# Design review: an antibody Fv against a Lewinellaceae bacteriocin immunity protein

The target is a bacteriocin immunity protein from Lewinellaceae.

Target sequence: MSINEILQAQFLEVVENQLRMDDPAETRLTLERLEQAGYSRQDSKKMISACVAVAIADTLSSNEPFDEARYIKNLNRLPDLPE

Starting Fv, numbered sequentially along each chain: VH: QVQLVQSGAEVKKPGASVKVSCKASGFTLTDYRIHWVRQAPGQRLEWMGWIRPSSGKTIYDAKFQGRVTITRDTSASTAYMELSSLRSEDTAVYYCARSNNYILIFQVWGQGTLVTVSS VL: DIVMTQSPDSLAVSLGERATINCKSSQSYSPDDGESISVAWYQQKPGQPPKLLIYWNVFRYSGVPDRFSGSGSGTDFTLTISSLQAEDVAVYYCKQNSVSNTFGGGTKVEIK

In silico complex, binder last:
């Protein structure tokens, strides 16, 4: 696997853990909204994982917290690209 | 500096309860998740559960469900773990650890609290 | 629940030589399902809390020497110390990064 493929897999793992924990609830609600709009479950999770990628920027290396406000804002914008 | 500072060692009798504190400094407790992990002498690390301090939401490992209670006091920047109905096999070092809210990787650890359960 | 199995239980390596530690999970996830398992590696010296070395299988945490590297995917994961130093004597743990947060049994690394 390339580094980019590894990162994509890890962002998806974050989405899966959020769904399993139902935390935050916004992830489940967004998945439901996208599926109702006609996106497959796999494509919907992939779009949500892009919001994770943006929110975890310097989180692990700089002691910055996960940017929850940015994450939720970007979830609400899907299927538009996260900012 | 970012750190977690735990309360001191405890000696308990079987059947008692213990409550260990974990004070955060150098970061805002409510931005993160606090985990509790124990290690019996010579044994592996054993995850017990977490709390999300912003909401108070907790999840416990099935092994400890019913005996462990994790709480927090956000004004004191402190998390707590209480283990009840203690047995000799609960003798261990108890750690608190910080993770990101959704990325379950333990970046910051407390110094550990030895809890000894003996007659 | 995912069980994490480490091998070997202990390892004696000469200074400057390579140490290889293996970790195997009881479950695997397919990237096609949007699911994956990842591990982190922790170092623990006597009387100290664990210290994070590697996250998401391969990424070195800030301040960790470049002689530490991680690899693997699916169910099989490896921590490698390319040139063992005296300060690397410790117990090493893998941990899977799911809801259960299961640790491996540990691998004790000693100087031969």

All structures and binding effects described here are computed predictions, and none has been measured.

## 1. Heavy-chain N100Y

Heavy-chain N100Y is expected to enhance affinity over the starting design. The asparagine in CDR-H3 simply rests against target T59. Tyrosine keeps that contact, reaches target L60, and hydrogen-bonds to N63 and the T59 backbone. These gains apparently outweigh the contacts that heavy-chain Y32 and I103 give up. This mutant becomes the incumbent, the design on which further substitutions are made and judged.

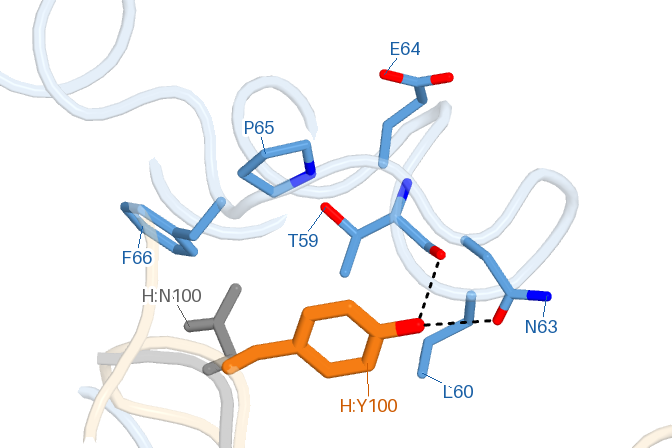
Heavy-chain N100Y beside target T59, L60 and N63, with the old side chain gray, the new one orange and target residues blue. The close-ups each come from a single predicted structure, whose polar contacts are dashed; the text goes by what most predictions agree on, which may be fewer bonds.

## 2. Heavy-chain Y100T and Y102F, light-chain V99M

Combining heavy-chain Y100T and Y102F with light-chain V99M lowers predicted affinity. Threonine loses the hydrogen bonds to target T59 and N63. Phenylalanine loses the bond to target E68 and shifts toward a hydrophobic patch including V14, V52 and I56. Methionine touches the same residues as valine. The lost bonds are plausible causes, but no single substitution can be blamed.

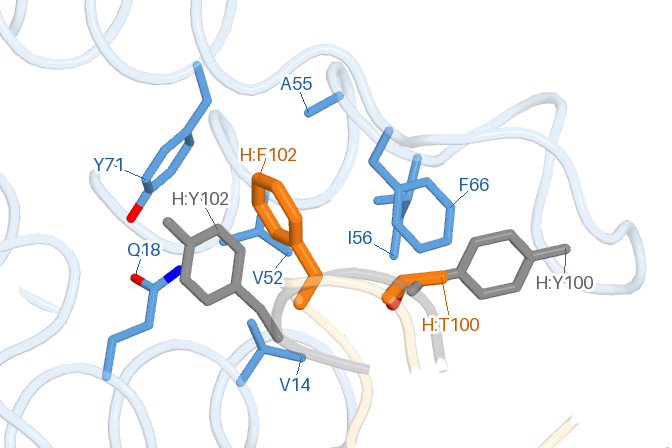
Heavy-chain Y102F and Y100T with target V14, V52, I56 and F66.

## 3. Heavy-chain Y100G, light-chain I37V and S98F

Predicted affinity is much lower with heavy-chain Y100G plus light-chain I37V and S98F. Glycine keeps none of the tyrosine's hold on target T59, L60 and N63. Light-chain position 37 stays peripheral, while the phenylalanine gains contact with target E13 and N17. Removing the tyrosine is the likeliest cost, though it is not isolated here.

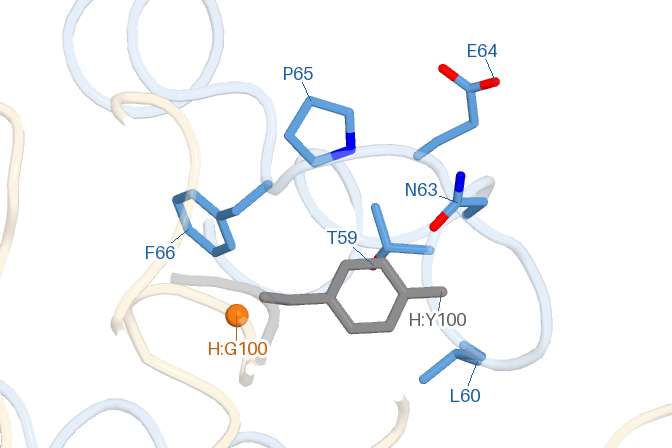
Heavy-chain Y100G near target T59, L60 and N63.

## 4. Heavy-chain W50Y

Heavy-chain W50Y is expected to reduce affinity. Either ring in this CDR-H2 position lies against target M21, so the contacts do not explain the difference. The larger tryptophan may cover the methionine better.

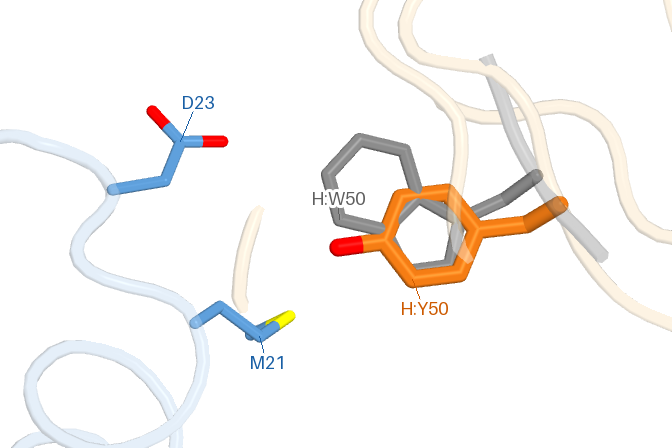
Heavy-chain W50Y with target M21 and D23.

## 5. Heavy-chain K57H

The heavy-chain K57H mutant has lower predicted affinity than the incumbent. Lysine extends from CDR-H2 to hydrogen-bond with the backbone of target M21 and D22, and lies along D23. Histidine only grazes D23, probably because it is too short to reach the same backbone groups.

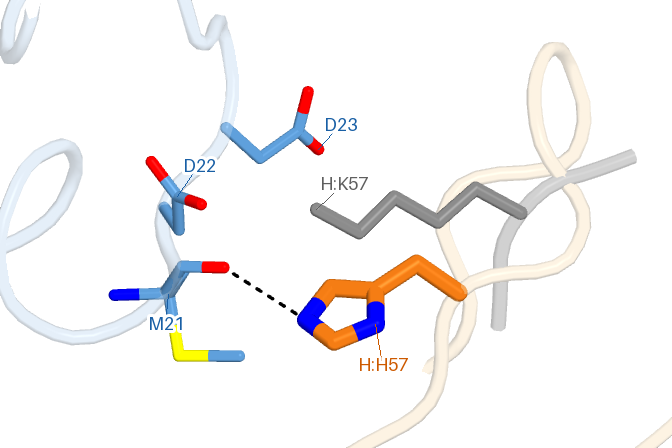
Heavy-chain K57H beside target M21, D22 and D23.

## 6. Heavy-chain Y32L, light-chain S38Q and S98H

Together, heavy-chain Y32L and light-chain S38Q and S98H are expected to reduce affinity sharply. Leucine loses the tyrosine's contact with target P65. Glutamine keeps the serine's hydrogen bond to target Q10 but not those to E13, and histidine meets target R20. Heavy-chain W50 and K57 also lose contacts around target M21, so the cost may be spread over several sites.

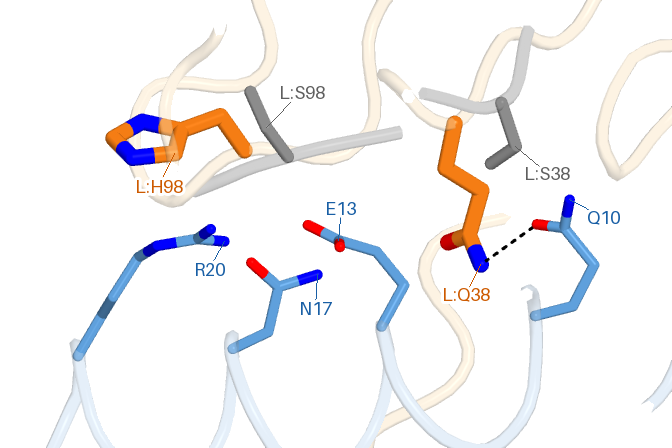
Light-chain S38Q and S98H with target Q10, E13, N17 and R20.

## 7. Light-chain G34I

Light-chain G34I leaves predicted affinity essentially unchanged. The CDR-L1 glycine has no lasting contact with the target, and isoleucine merely brushes target L12. The added bulk seems to bury too little surface to matter, and the incumbent stays.

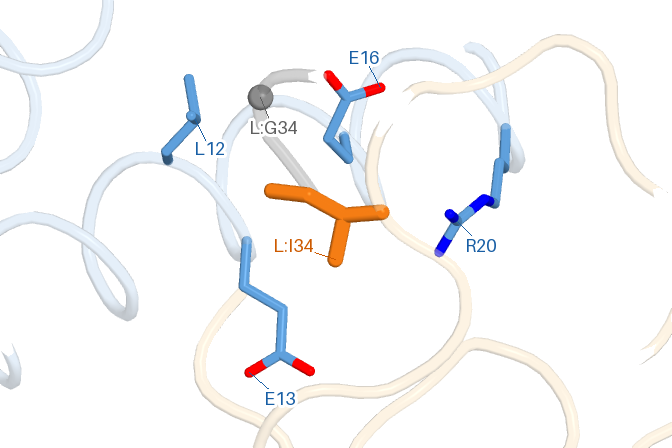
Light-chain G34I near target L12, E13 and E16, with the old binder overlaid on the new pose.

## 8. Light-chain Y55L

With light-chain Y55L, predicted affinity is far lower. This framework position contacts target L60 before and after, leaving the size of the drop unexplained. A broad aromatic ring may support L60, or the neighbouring antibody loops, in a way that branched leucine cannot.

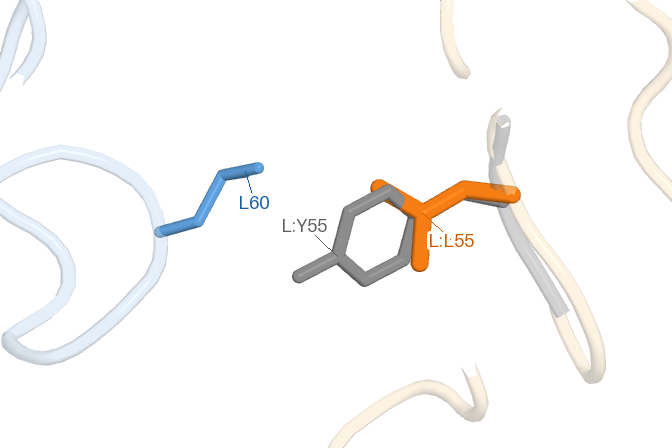
Light-chain Y55L next to target L60.

## 9. Light-chain V99P

Predicted affinity is higher with light-chain V99P, which joins heavy-chain N100Y in the incumbent. Proline sits against target R20 and M21 just as valine does, so its advantage may come from stiffening CDR-L3. Other changes could contribute: heavy-chain K57 trades its bond to the target M21 backbone for a salt bridge with D23, and light-chain E35 no longer crowds the like charge of target E16.

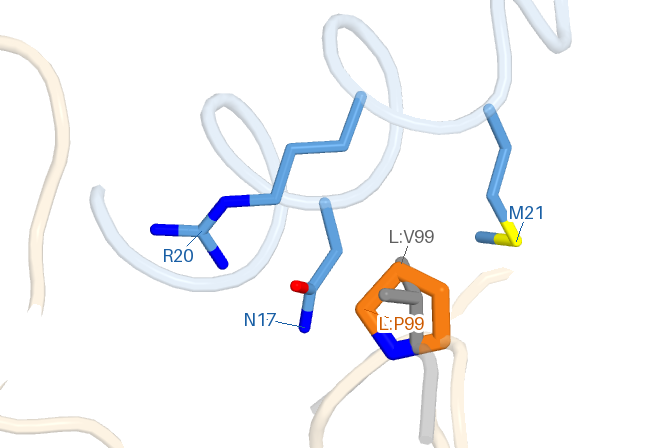
Light-chain V99P with target N17, R20 and M21.

## 10. Heavy-chain R33F

Heavy-chain R33F lowers predicted affinity. The CDR-H1 arginine forms a salt bridge with target D23, whereas phenylalanine leans on target M21. The bridge from heavy-chain K57 to D23 also disappears. Hydrophobic contact appears to be a poor exchange for charge pairing at this acidic loop.

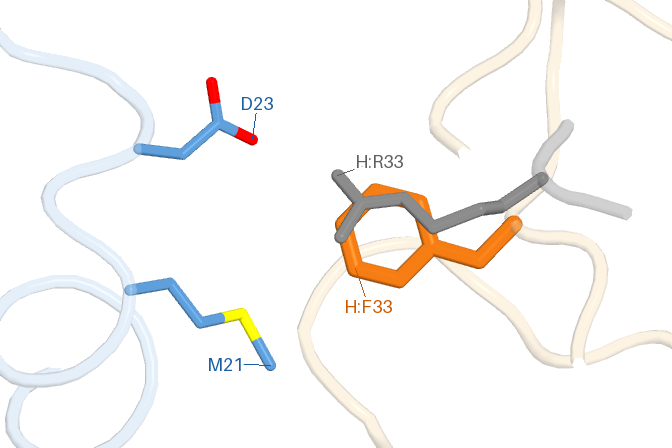
Heavy-chain R33F beside target M21 and D23.

## 11. Heavy-chain Y100T

On its own, heavy-chain Y100T is expected to reduce affinity greatly. Threonine still touches target T59 but loses L60 and the hydrogen bonds to N63 and the T59 backbone. Taken with the asparagine and glycine results, this suggests that the site needs tyrosine's reach and ring as well as a polar group.

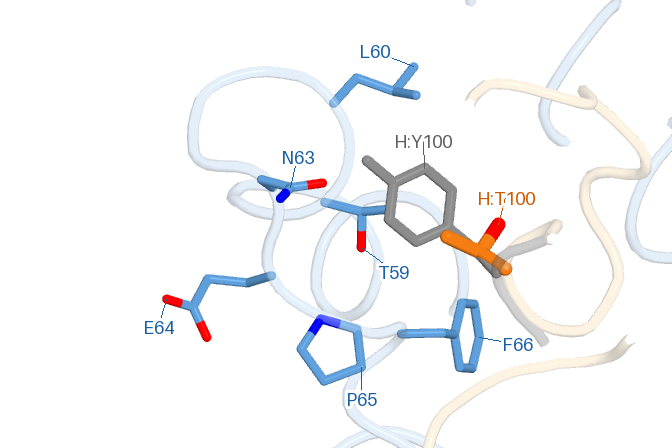
Heavy-chain Y100T near target T59, L60 and N63.

## 12. Light-chain S38D

Light-chain S38D gives much lower predicted affinity. The CDR-L1 serine hydrogen-bonds to target Q10 and E13, while aspartate retains only a glancing contact with Q10. Repulsion from E13 probably disrupts the site. Neutral glutamine also loses the E13 bonds in mutant 6, so size may matter alongside charge.

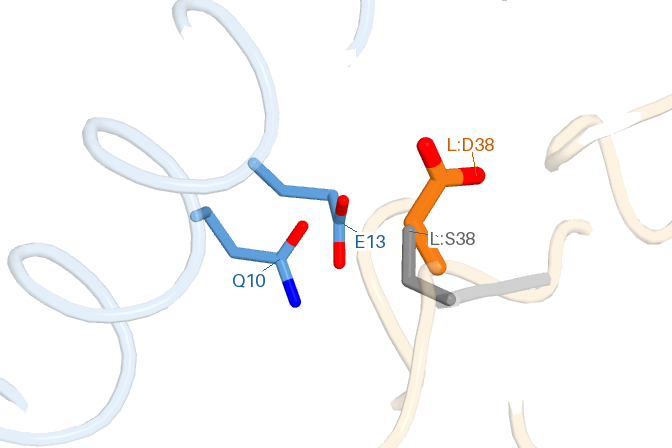
Light-chain S38D with target Q10 and E13.

## 13. Heavy-chain Y102I

Predicted affinity falls with heavy-chain Y102I. The CDR-H3 tyrosine nestles among target Q18, D23, P24 and F66 and hydrogen-bonds to E68. Isoleucine keeps F66 but otherwise turns to target V14, V52 and I56. As in mutant 2, reaching this hydrophobic patch does not seem to repay the lost polar contacts.

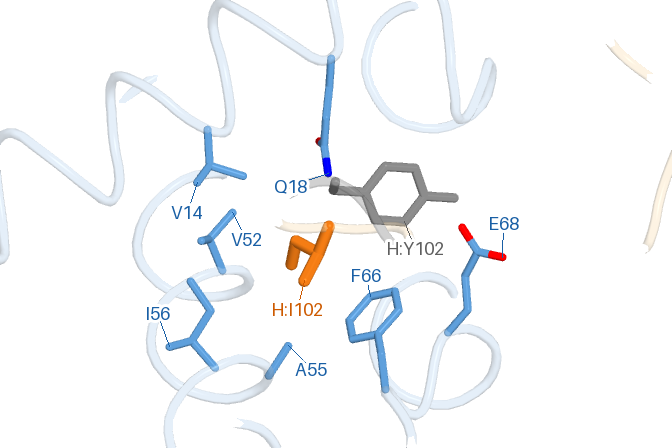
Heavy-chain Y102I among target V14, V52, I56, F66 and E68.

## 14. Heavy-chain R52K and Q107E, light-chain S98R

Heavy-chain R52K and Q107E with light-chain S98R are expected to enhance affinity, and all three enter the incumbent. Lysine preserves the salt bridges to target D23 and E68, while glutamate gives up a marginal contact with target N63. The new light-chain arginine lies against target R20 despite their like charges. Elsewhere, heavy-chain Y100 gains contact with target E64 and heavy-chain N101 bonds to target E68, although heavy-chain K57 loses its salt bridge. The gain cannot be assigned to any one substitution.

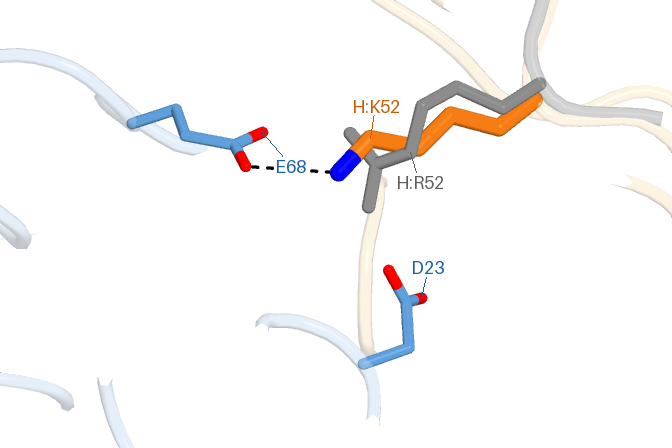
Heavy-chain R52K with target D23 and E68.

## 15. Heavy-chain Y102F

Heavy-chain Y102F alone has lower predicted affinity than the incumbent. Phenylalanine keeps the same target neighbours, Q18, D23, P24, F66 and E68, but cannot hydrogen-bond to E68. Because the ring's contacts persist, this is the clearest sign that the tyrosine hydroxyl itself contributes.

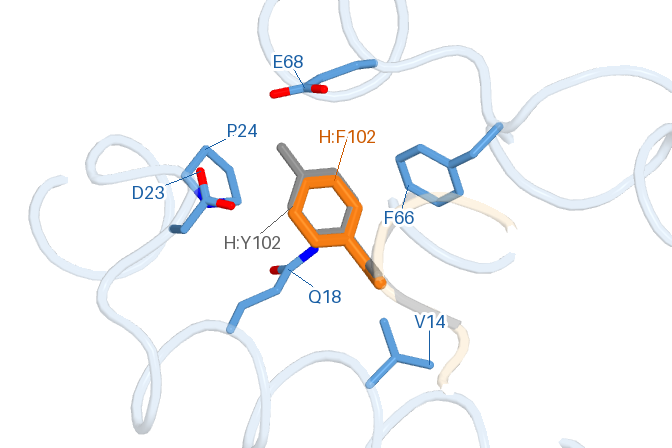
Heavy-chain Y102F among target Q18, D23, P24, F66 and E68.

## The final design and what the target wants

The best design is mutant 14, carrying heavy-chain R52K, N100Y and Q107E and light-chain S98R and V99P. Its predicted affinity is much higher than that of the starting Fv, and its interface is modelled with confidence.

Final sequence: VH: QVQLVQSGAEVKKPGASVKVSCKASGFTLTDYRIHWVRQAPGQRLEWMGWIKPSSGKTIYDAKFQGRVTITRDTSASTAYMELSSLRSEDTAVYYCARSYNYILIFEVWGQGTLVTVSS VL: DIVMTQSPDSLAVSLGERATINCKSSQSYSPDDGESISVAWYQQKPGQPPKLLIYWNVFRYSGVPDRFSGSGSGTDFTLTISSLQAEDVAVYYCKQNRPSNTFGGGTKVEIK

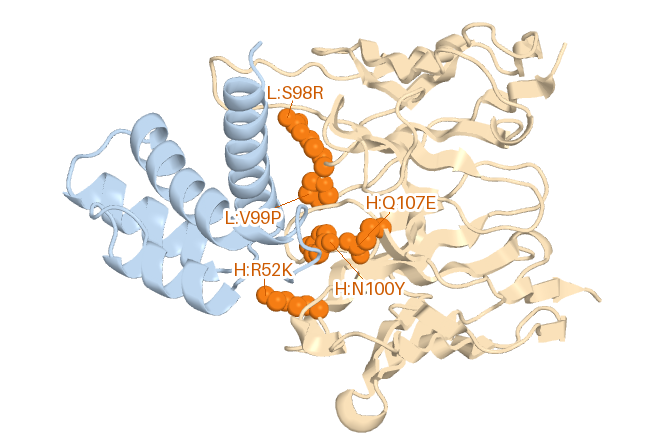
The whole final complex, with the target pale blue, the binder pale orange and side chains that differ from the start as orange spheres.

The predictions favor tyrosines at heavy-chain positions 100 and 102, where they combine ring packing with hydrogen bonds, the first to target T59 and N63 and the second to target E68. They also favor long, positively charged side chains at heavy-chain 33, 52 and 57, facing the acidic surface around target D23. Heavy-chain W50 is preferred against target M21.

On the light chain, the predictions favor tyrosine at 55 against target L60, a small, neutral hydrogen-bonding serine at 38 near target Q10 and E13, and proline at 99 beside target R20 and M21. Light-chain W56, V58 and F59 cover the target's N-terminal helix in the model but remain untested.

The changes to avoid, by these predictions, are shrinking the tested aromatics, removing the hydroxyl of heavy-chain Y102, trading salt bridges or hydrogen bonds for hydrophobic contact, and placing an acid beside target E13.